A series of nanobody variants against a DUF3368 domain-containing protein

The target is a DUF3368 domain-containing protein from Cyanophyceae: MIIVSDTSPIHNLAAINHLHLLQQLYGTVLIPEVVYRELTDLNFPVAGATEVQTFIWIQTCPVQDRILVEALSNELDIGEAEAIALAVEMKADQVLIDERRGRMVAARLNLSYTGIINLYS

The starting nanobody, numbered sequentially rather than by an antibody scheme, is: QVQLVESGGGMVQPGGSLRLSCAASGFTSSHGGLSWVRRAPGKGPEWVSYIISKTGFILYADSVKGRFTISRDNAKNTLYLQMNSLKPEDTALYYCARFEYGEIGYEYWGQGTQVTVSS

Folding the sequences together gives this model.
Amino acid sequence: MIIVSDTSPIHNLAAINHLHLLQQLYGTVLIPEVVYRELTDLNFPVAGATEVQTFIWIQTCPVQDRILVEALSNELDIGEAEAIALAVEMKADQVLIDERRGRMVAARLNLSYTGIINLYS
Amino acid sequence: QVQLVESGGGMVQPGGSLRLSCAASGFTSSHGGLSWVRRAPGKGPEWVSYIISKTGFILYADSVKGRFTISRDNAKNTLYLQMNSLKPEDTALYYCARFEYGEIGYEYWGQGTQVTVSS
Repeated sequence: MIIVSDTSPIHNLAAINHLHLLQQLYGTVLIPEVVYRELTDLNFPVAGATEVQTFIWIQTCPVQDRILVEALSNELDIGEAEAIALAVEMKADQVLIDERRGRMVAARLNLSYTGIINLYS
Repeated sequence: QVQLVESGGGMVQPGGSLRLSCAASGFTSSHGGLSWVRRAPGKGPEWVSYIISKTGFILYADSVKGRFTISRDNAKNTLYLQMNSLKPEDTALYYCARFEYGEIGYEYWGQGTQVTVSS
């Protein structure tokens, strides 16, 4: 099973020490490079930063289709745009996105999507 | 041997219409991304429209939404851009681009076709 995550699901699950739930449900989680940078490039400790650097089951992948990223960035922030573009590129089974606009775009692409709330249902 | 060839450009008055074509050959994948990108005089590239062949997913830049329509003819392996209500700011060299998905993604470009909108 291939799953791609945006920044918010990683940050929020790490903040409550439930990030391992993603490993249990999906095994390996992919994140785009921009999501990695959003978690690790801050001047202060951020939940999820250590985990994306150290957990072998969280893999950072570059997005190759930069035209698609630019097109999606017209409607979405860069983290969501890269997560969706990576999901298309990898033929991911699901994309983890918490924001409604990102989920609507994923739906238009026939991508399965979920958010943190759905993981606890 | 992959090739993209644009055609259909020309000179037109404001308010006019043109239809651009991009003939593709040599591609082995059916789920590549296809797009139109334009370069106006003295400016960098500007994305215009994007379509994923397999799903029919389509996006437009805000500057062309409602005026331009991207489409494709799968039998002819040809991408189209119908441009209506053309404005002088649409003057540019229009490129067709294709992204091939795979283990290593690759982006292909045509030579471009010129569109000039002026009185």

All structures and binding outcomes here are computational estimates, and none has been measured.

The first mutant is Y50F/F57Y. Put simply, this pair is predicted to make the binder stick far less tightly. In the binder's CDR2, Y50 hydrogen-bonds to target D65 and lies against target I67 and L68, while F57 rests on target R108 and L109. One ring loses a hydroxyl and the other gains one, and the mutant cannot be placed reliably. Losing the bond to D65 is a plausible cause, though the two effects are not separated. The starting design remains the current lead.

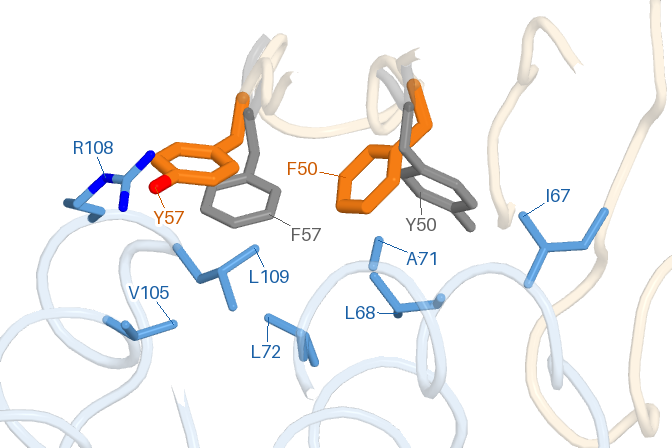
Y50F/F57Y laid onto the earlier pose near target I67, L68, R108 and L109, with old side chains gray, new ones orange and target residues blue. Throughout, dashed lines are the polar contacts of just the one model drawn; the text counts only contacts that most of the models share.

Carrying H31N, the binder is essentially unchanged in predicted binding. Its CDR1 residue H31 leans on target K91, which the smaller asparagine only grazes. That packing appears to contribute little here, and the current lead keeps histidine.

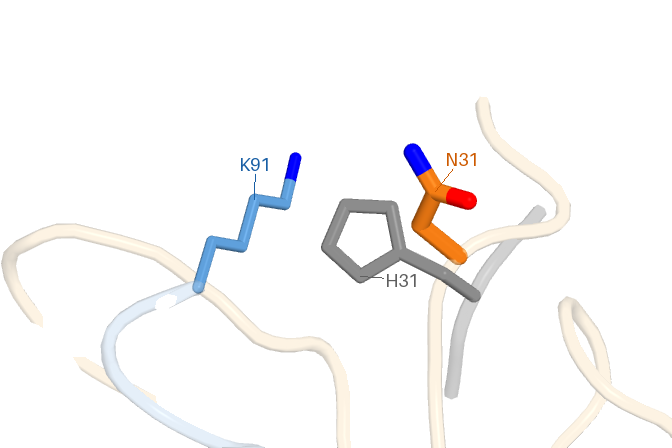
H31N beside target K91.

From what the model says, I52L likely enhances binding. Both side chains at this CDR2 position sit against V88 on a target helix. Leucine is the same size as isoleucine but branches farther from the backbone, so it may fit this nonpolar spot more comfortably, although the contacts show no difference. This mutant becomes the current lead.

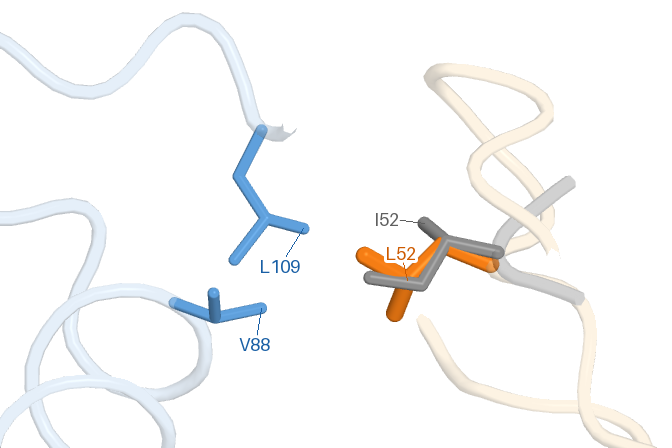
I52L with target V88 and L109.

The binder bearing H31F/F99I/E103Y/E107D is expected to stick far worse than the current lead. Before the change, binder H31 meets target K91. In CDR3, F99 covers target Q64 and D65, while E103 and E107 just brush target Q64 and I67, respectively. No dependable complex emerges for the mutant, so the loss cannot be traced to any one substitution, and none is kept.

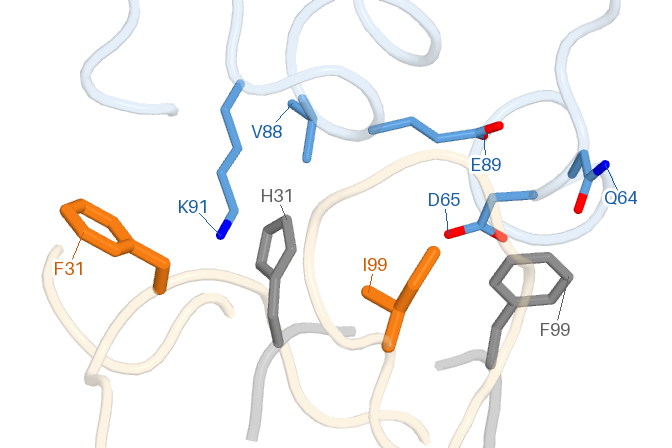
H31F and F99I among target Q64, D65, V88, E89 and K91.

The thing to know about G105A is that it leaves the predicted interaction about where it was. The CDR3 glycine hydrogen-bonds through its backbone to target Q64, whereas alanine packs against that residue. A bond from binder D62 to target N74 also disappears. The new packing may offset these losses, or the bonds may be worth little. Glycine stays.

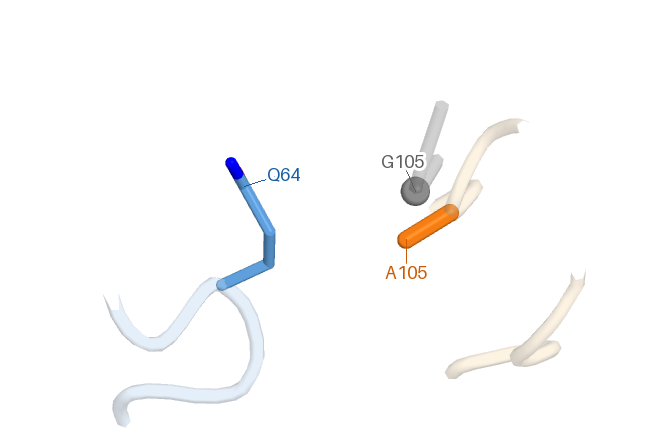
G105A next to target Q64.

Put simply, H31V/S35G/F57L/G105N makes the modelled binder stick much less tightly. In the current lead, H31 touches target K91, S35 skims target I67, F57 lies on target R108 and L109, and G105 bonds to target Q64. The first three substitutions shrink side chains, and the fourth restricts a flexible backbone. Either kind of change could hurt, but there is no trustworthy pose to consult. The mutant is set aside.

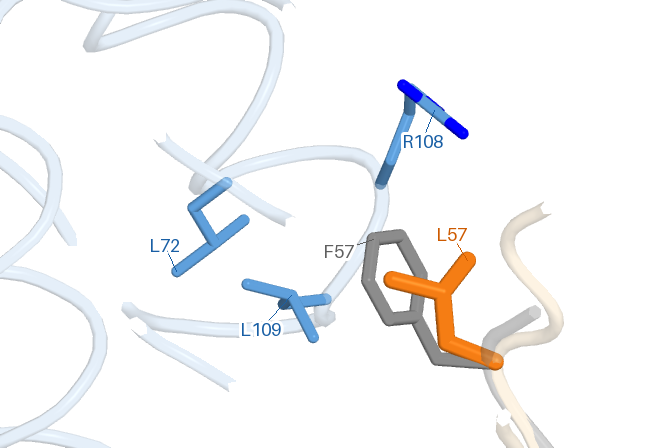
F57L laid onto the earlier pose by target L72, R108 and L109.

Carrying H31Q/Y50F/I104D/G105A, the binder is severely impaired in predicted binding relative to the current lead, and its placement is uncertain. Y50F again removes the hydroxyl that bonds to target D65, H31Q alters the contact with target K91, and I104D puts a charge where isoleucine grazed target Q64. G105A is tolerated alone. Y50F now features in two large losses, which casts suspicion on it without isolating it. Nothing is carried forward.

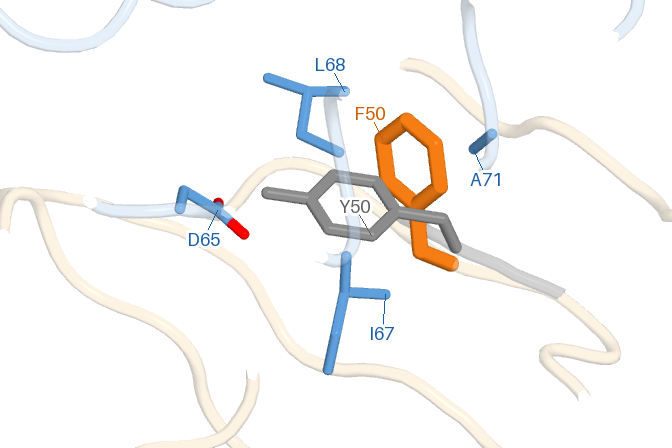
Y50F laid onto the earlier pose near target D65, I67, L68 and A71.

According to the model, F99I/I104P likely enhances binding. Binder I99 keeps the contact with target D65 but not Q64, and P104 has no steady partner. Elsewhere, binder H31 now packs against target E89 and bonds to its backbone, the backbone bond to target Q64 passes from binder G105 to G102, and binder D62 lets go of target N74. Proline restricts the backbone and may be reshaping CDR3. Both substitutions enter the current lead.

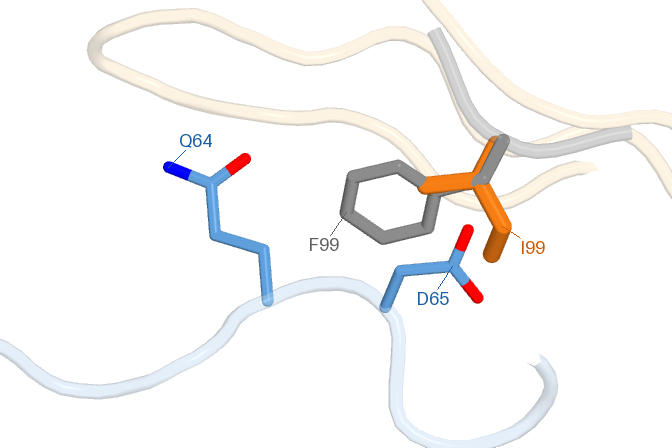
F99I with target Q64 and D65.

The binder bearing I99F is predicted to stick about as well as the current lead. The restored ring reaches both target Q64 and D65, binder G105 regains its bond to Q64, and binder H31 stops packing against target E89. Since either residue serves at position 99, the preceding gain probably comes from I104P. The current lead retains I99.

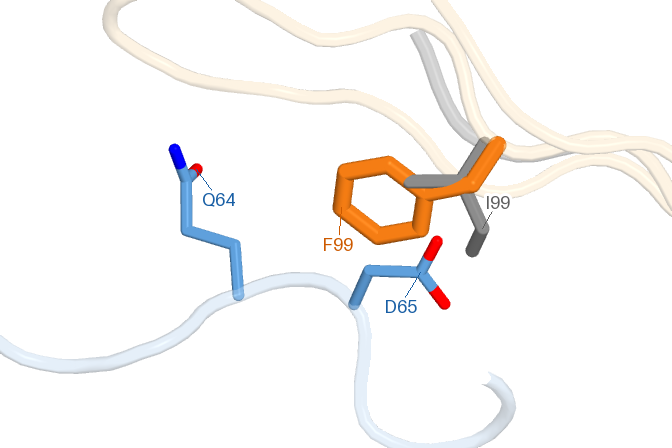
I99F with target Q64 and D65.

The thing to know about Y101R is that it greatly weakens the computed interaction. Y101 in CDR3 hydrogen-bonds to target D65 and presses against both D65 and target E89. Arginine might seem a natural partner for these acidic residues, yet the mutant finds no convincing pose. The site seems to need tyrosine's shape and hydroxyl more than a positive charge, and Y101 stays.

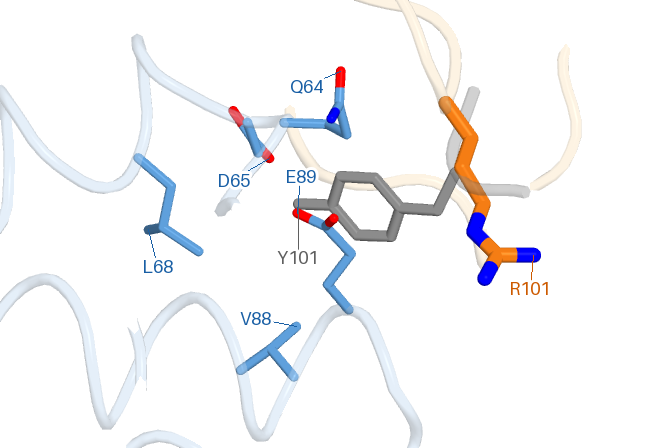
Y101R among target Q64, D65, L68, V88 and E89.

Put simply, G32S/K54E/I99F/E100D is predicted to make the binder stick more tightly. In CDR2, K54 has no stable contact, but E54 forms a salt bridge with target K91. Binder F99 and G105 recover their contacts with target Q64, and binder H31 trades packing on target E89 for a bond to the backbone of target V88. Neither S32 nor D100 steadily touches the target. Reversing the charge near K91 is an attractive explanation, though K54E is not tested alone. All four substitutions join the current lead.

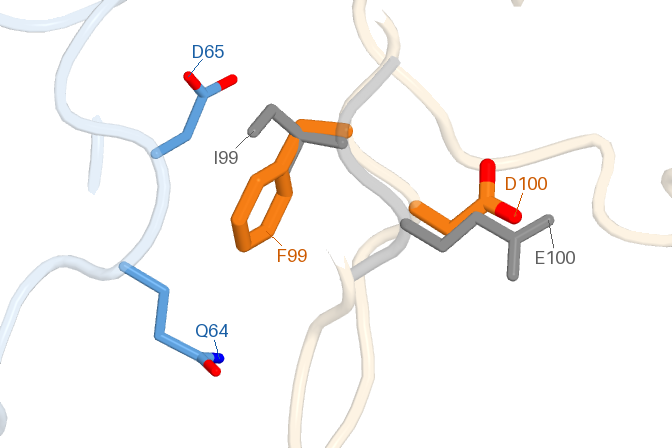
I99F and E100D near target Q64 and D65.

Carrying F57V/F99T, the binder is strongly impaired in modelled binding. Its F57 spans target L72, R108 and L109, whereas valine reaches only L109, and nearby binder L59 loses hold of target A71 and L72. In CDR3, T99 keeps target D65 but loses Q64, as does the G105 backbone. The smaller side chains seem to loosen two patches at once, and the current lead stands.

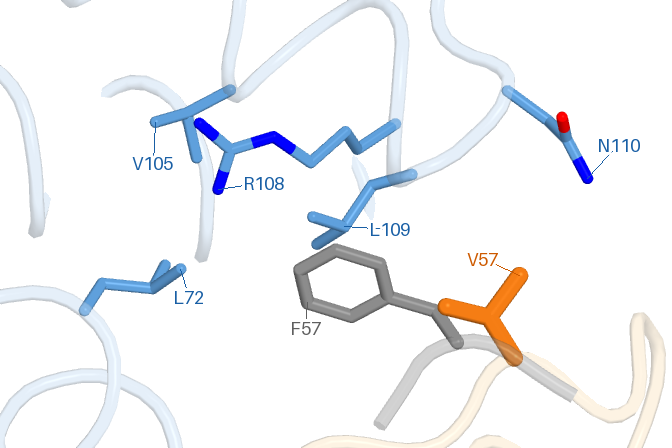
F57V facing target L72, V105, R108 and L109.

From what the model says, H31D/F99K likely diminishes binding sharply. Binder H31 bonds to the backbone of target V88 and E89, and binder F99 lies across target Q64 and D65. Aspartate cannot donate hydrogen bonds as histidine can and may be repelled by E89, while lysine offers no flat packing face. These remain inferences because the mutant has no reliable structure with the target. It is dropped.

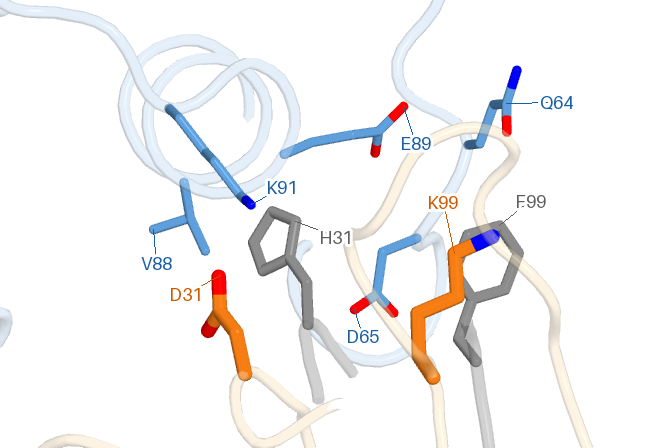
H31D/F99K with target Q64, D65, V88, E89 and K91.

The binder bearing L59H is expected to stick far worse than the current lead. Its CDR2 leucine nestles against A71 and L72 on a target helix, and with histidine there the model settles on no clear pose. This single substitution suggests that the nonpolar patch poorly accommodates a polar, rigid ring. Leucine is retained.

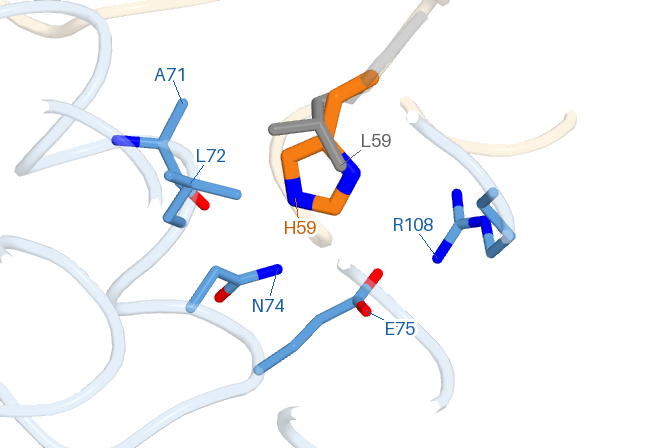
L59H laid onto the earlier pose near target A71, L72, N74 and E75.

The thing to know about G105V is that it leaves predicted binding largely alone. Valine packs against target Q64 in place of glycine's backbone bond, and binder G102 loses its bond to Q64 too. Binder F99 shifts from Q64 to target I67, while binder H31 gains packing on target V88. As with alanine, packing seems able to stand in for hydrogen bonding here. The current lead is unchanged.

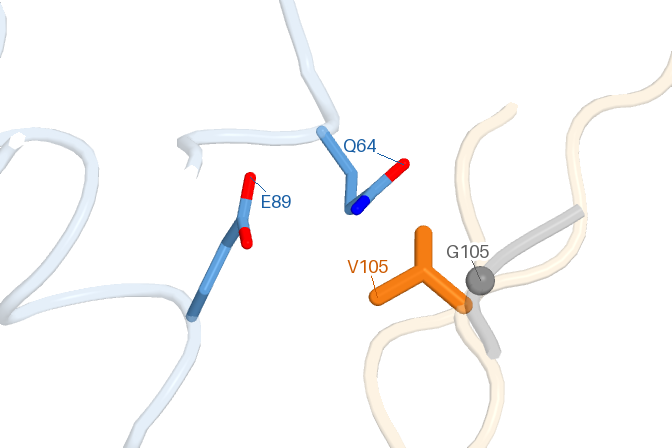
G105V beside target Q64 and E89.

Put simply, E54F/F57D/Y101N/G102H makes the binder stick far less tightly in the prediction. It removes the charge paired with target K91, puts an acid where F57 met target L72 and L109, shortens the side chain bonded to target D65, and replaces a glycine bonded to target Q64. With no credible pose and so many changes, the blame cannot be divided. None is kept.

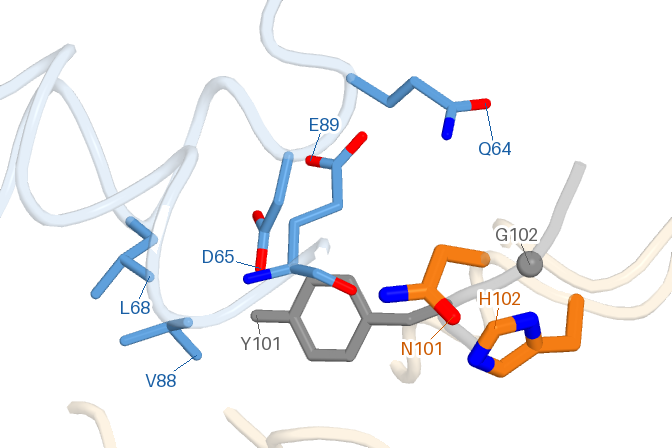
Y101N and G102H laid onto the earlier pose by target Q64, D65, V88 and E89.

Carrying F57G/F99Y/P104L/G105A, the binder is heavily impaired in computed binding. G57 makes a backbone-to-backbone bond with target R108 but gives up all the ring's packing. Binder Y50 leaves target D65 and picks up target L109, and binder H31 loses its bond to target E89. In CDR3, Y99 preserves the old contacts, while L104 and A105 have no steady ones. The missing ring may let CDR2 slip, though losing the proline could also matter. The current lead holds.

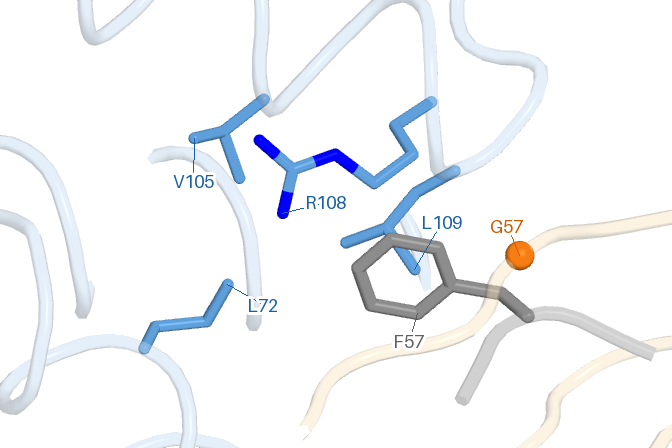
F57G opposite target L72, V105, R108 and L109.

By the model's account, Y101L likely diminishes binding a great deal. Leucine still touches target E89 but loses the hydrogen bond to target D65 and the packing against D65 and target V88. Neighboring binder G102 also releases target Q64. Taken with Y101R, this suggests that neither nonpolar bulk nor positive charge replaces a ring tipped with a hydroxyl. Tyrosine is kept.

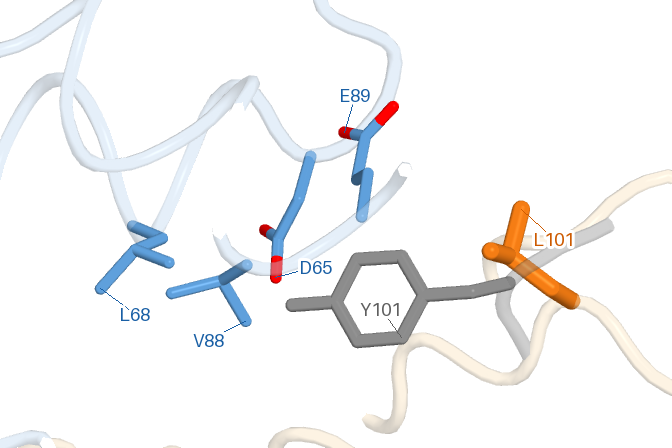
Y101L with target D65, L68, V88 and E89.

The best design overall differs from the start by G32S/I52L/K54E/E100D/I104P and is predicted to bind far better, with a confidently modelled interface. Its sequence is: QVQLVESGGGMVQPGGSLRLSCAASGFTSSHSGLSWVRRAPGKGPEWVSYILSETGFILYADSVKGRFTISRDNAKNTLYLQMNSLKPEDTALYYCARFDYGEPGYEYWGQGTQVTVSS

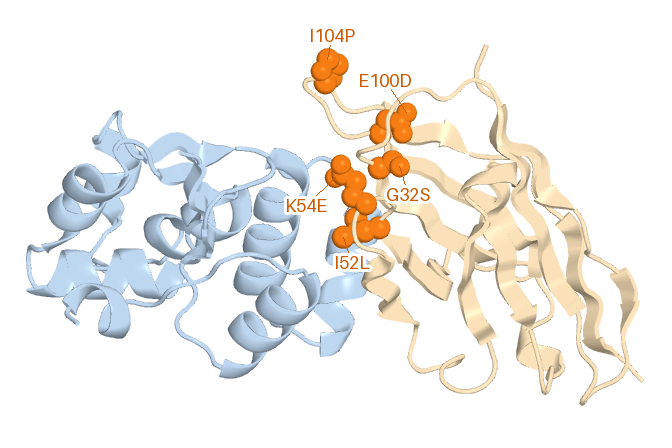
The whole final complex, with the target pale blue, the binder pale orange and side chains that differ from the start as orange spheres.

The predictions favor a binder that offers target D65 hydrogen bonds from tyrosines at positions 50 and 101, with the more direct evidence at 101. They also favor nonpolar cover for the target's helices: binder L52 on target V88, F57 across target L72, R108 and L109, and L59 on target A71 and L72. The binder's framework residues W47 and W109 add packing but are never varied. Around target K91, the favored design has a histidine at 31 that bonds to nearby target backbone and an acidic side chain at 54.

In CDR3, proline at 104 appears to help through loop shape, position 99 accepts phenylalanine or isoleucine, and 105 accepts glycine, alanine or valine. The predictions argue most clearly against arginine or leucine at 101 and histidine at 59. Removing the Y50 hydroxyl or replacing F57 also looks risky, since every mutant that does so suffers a large predicted loss, though always alongside other substitutions.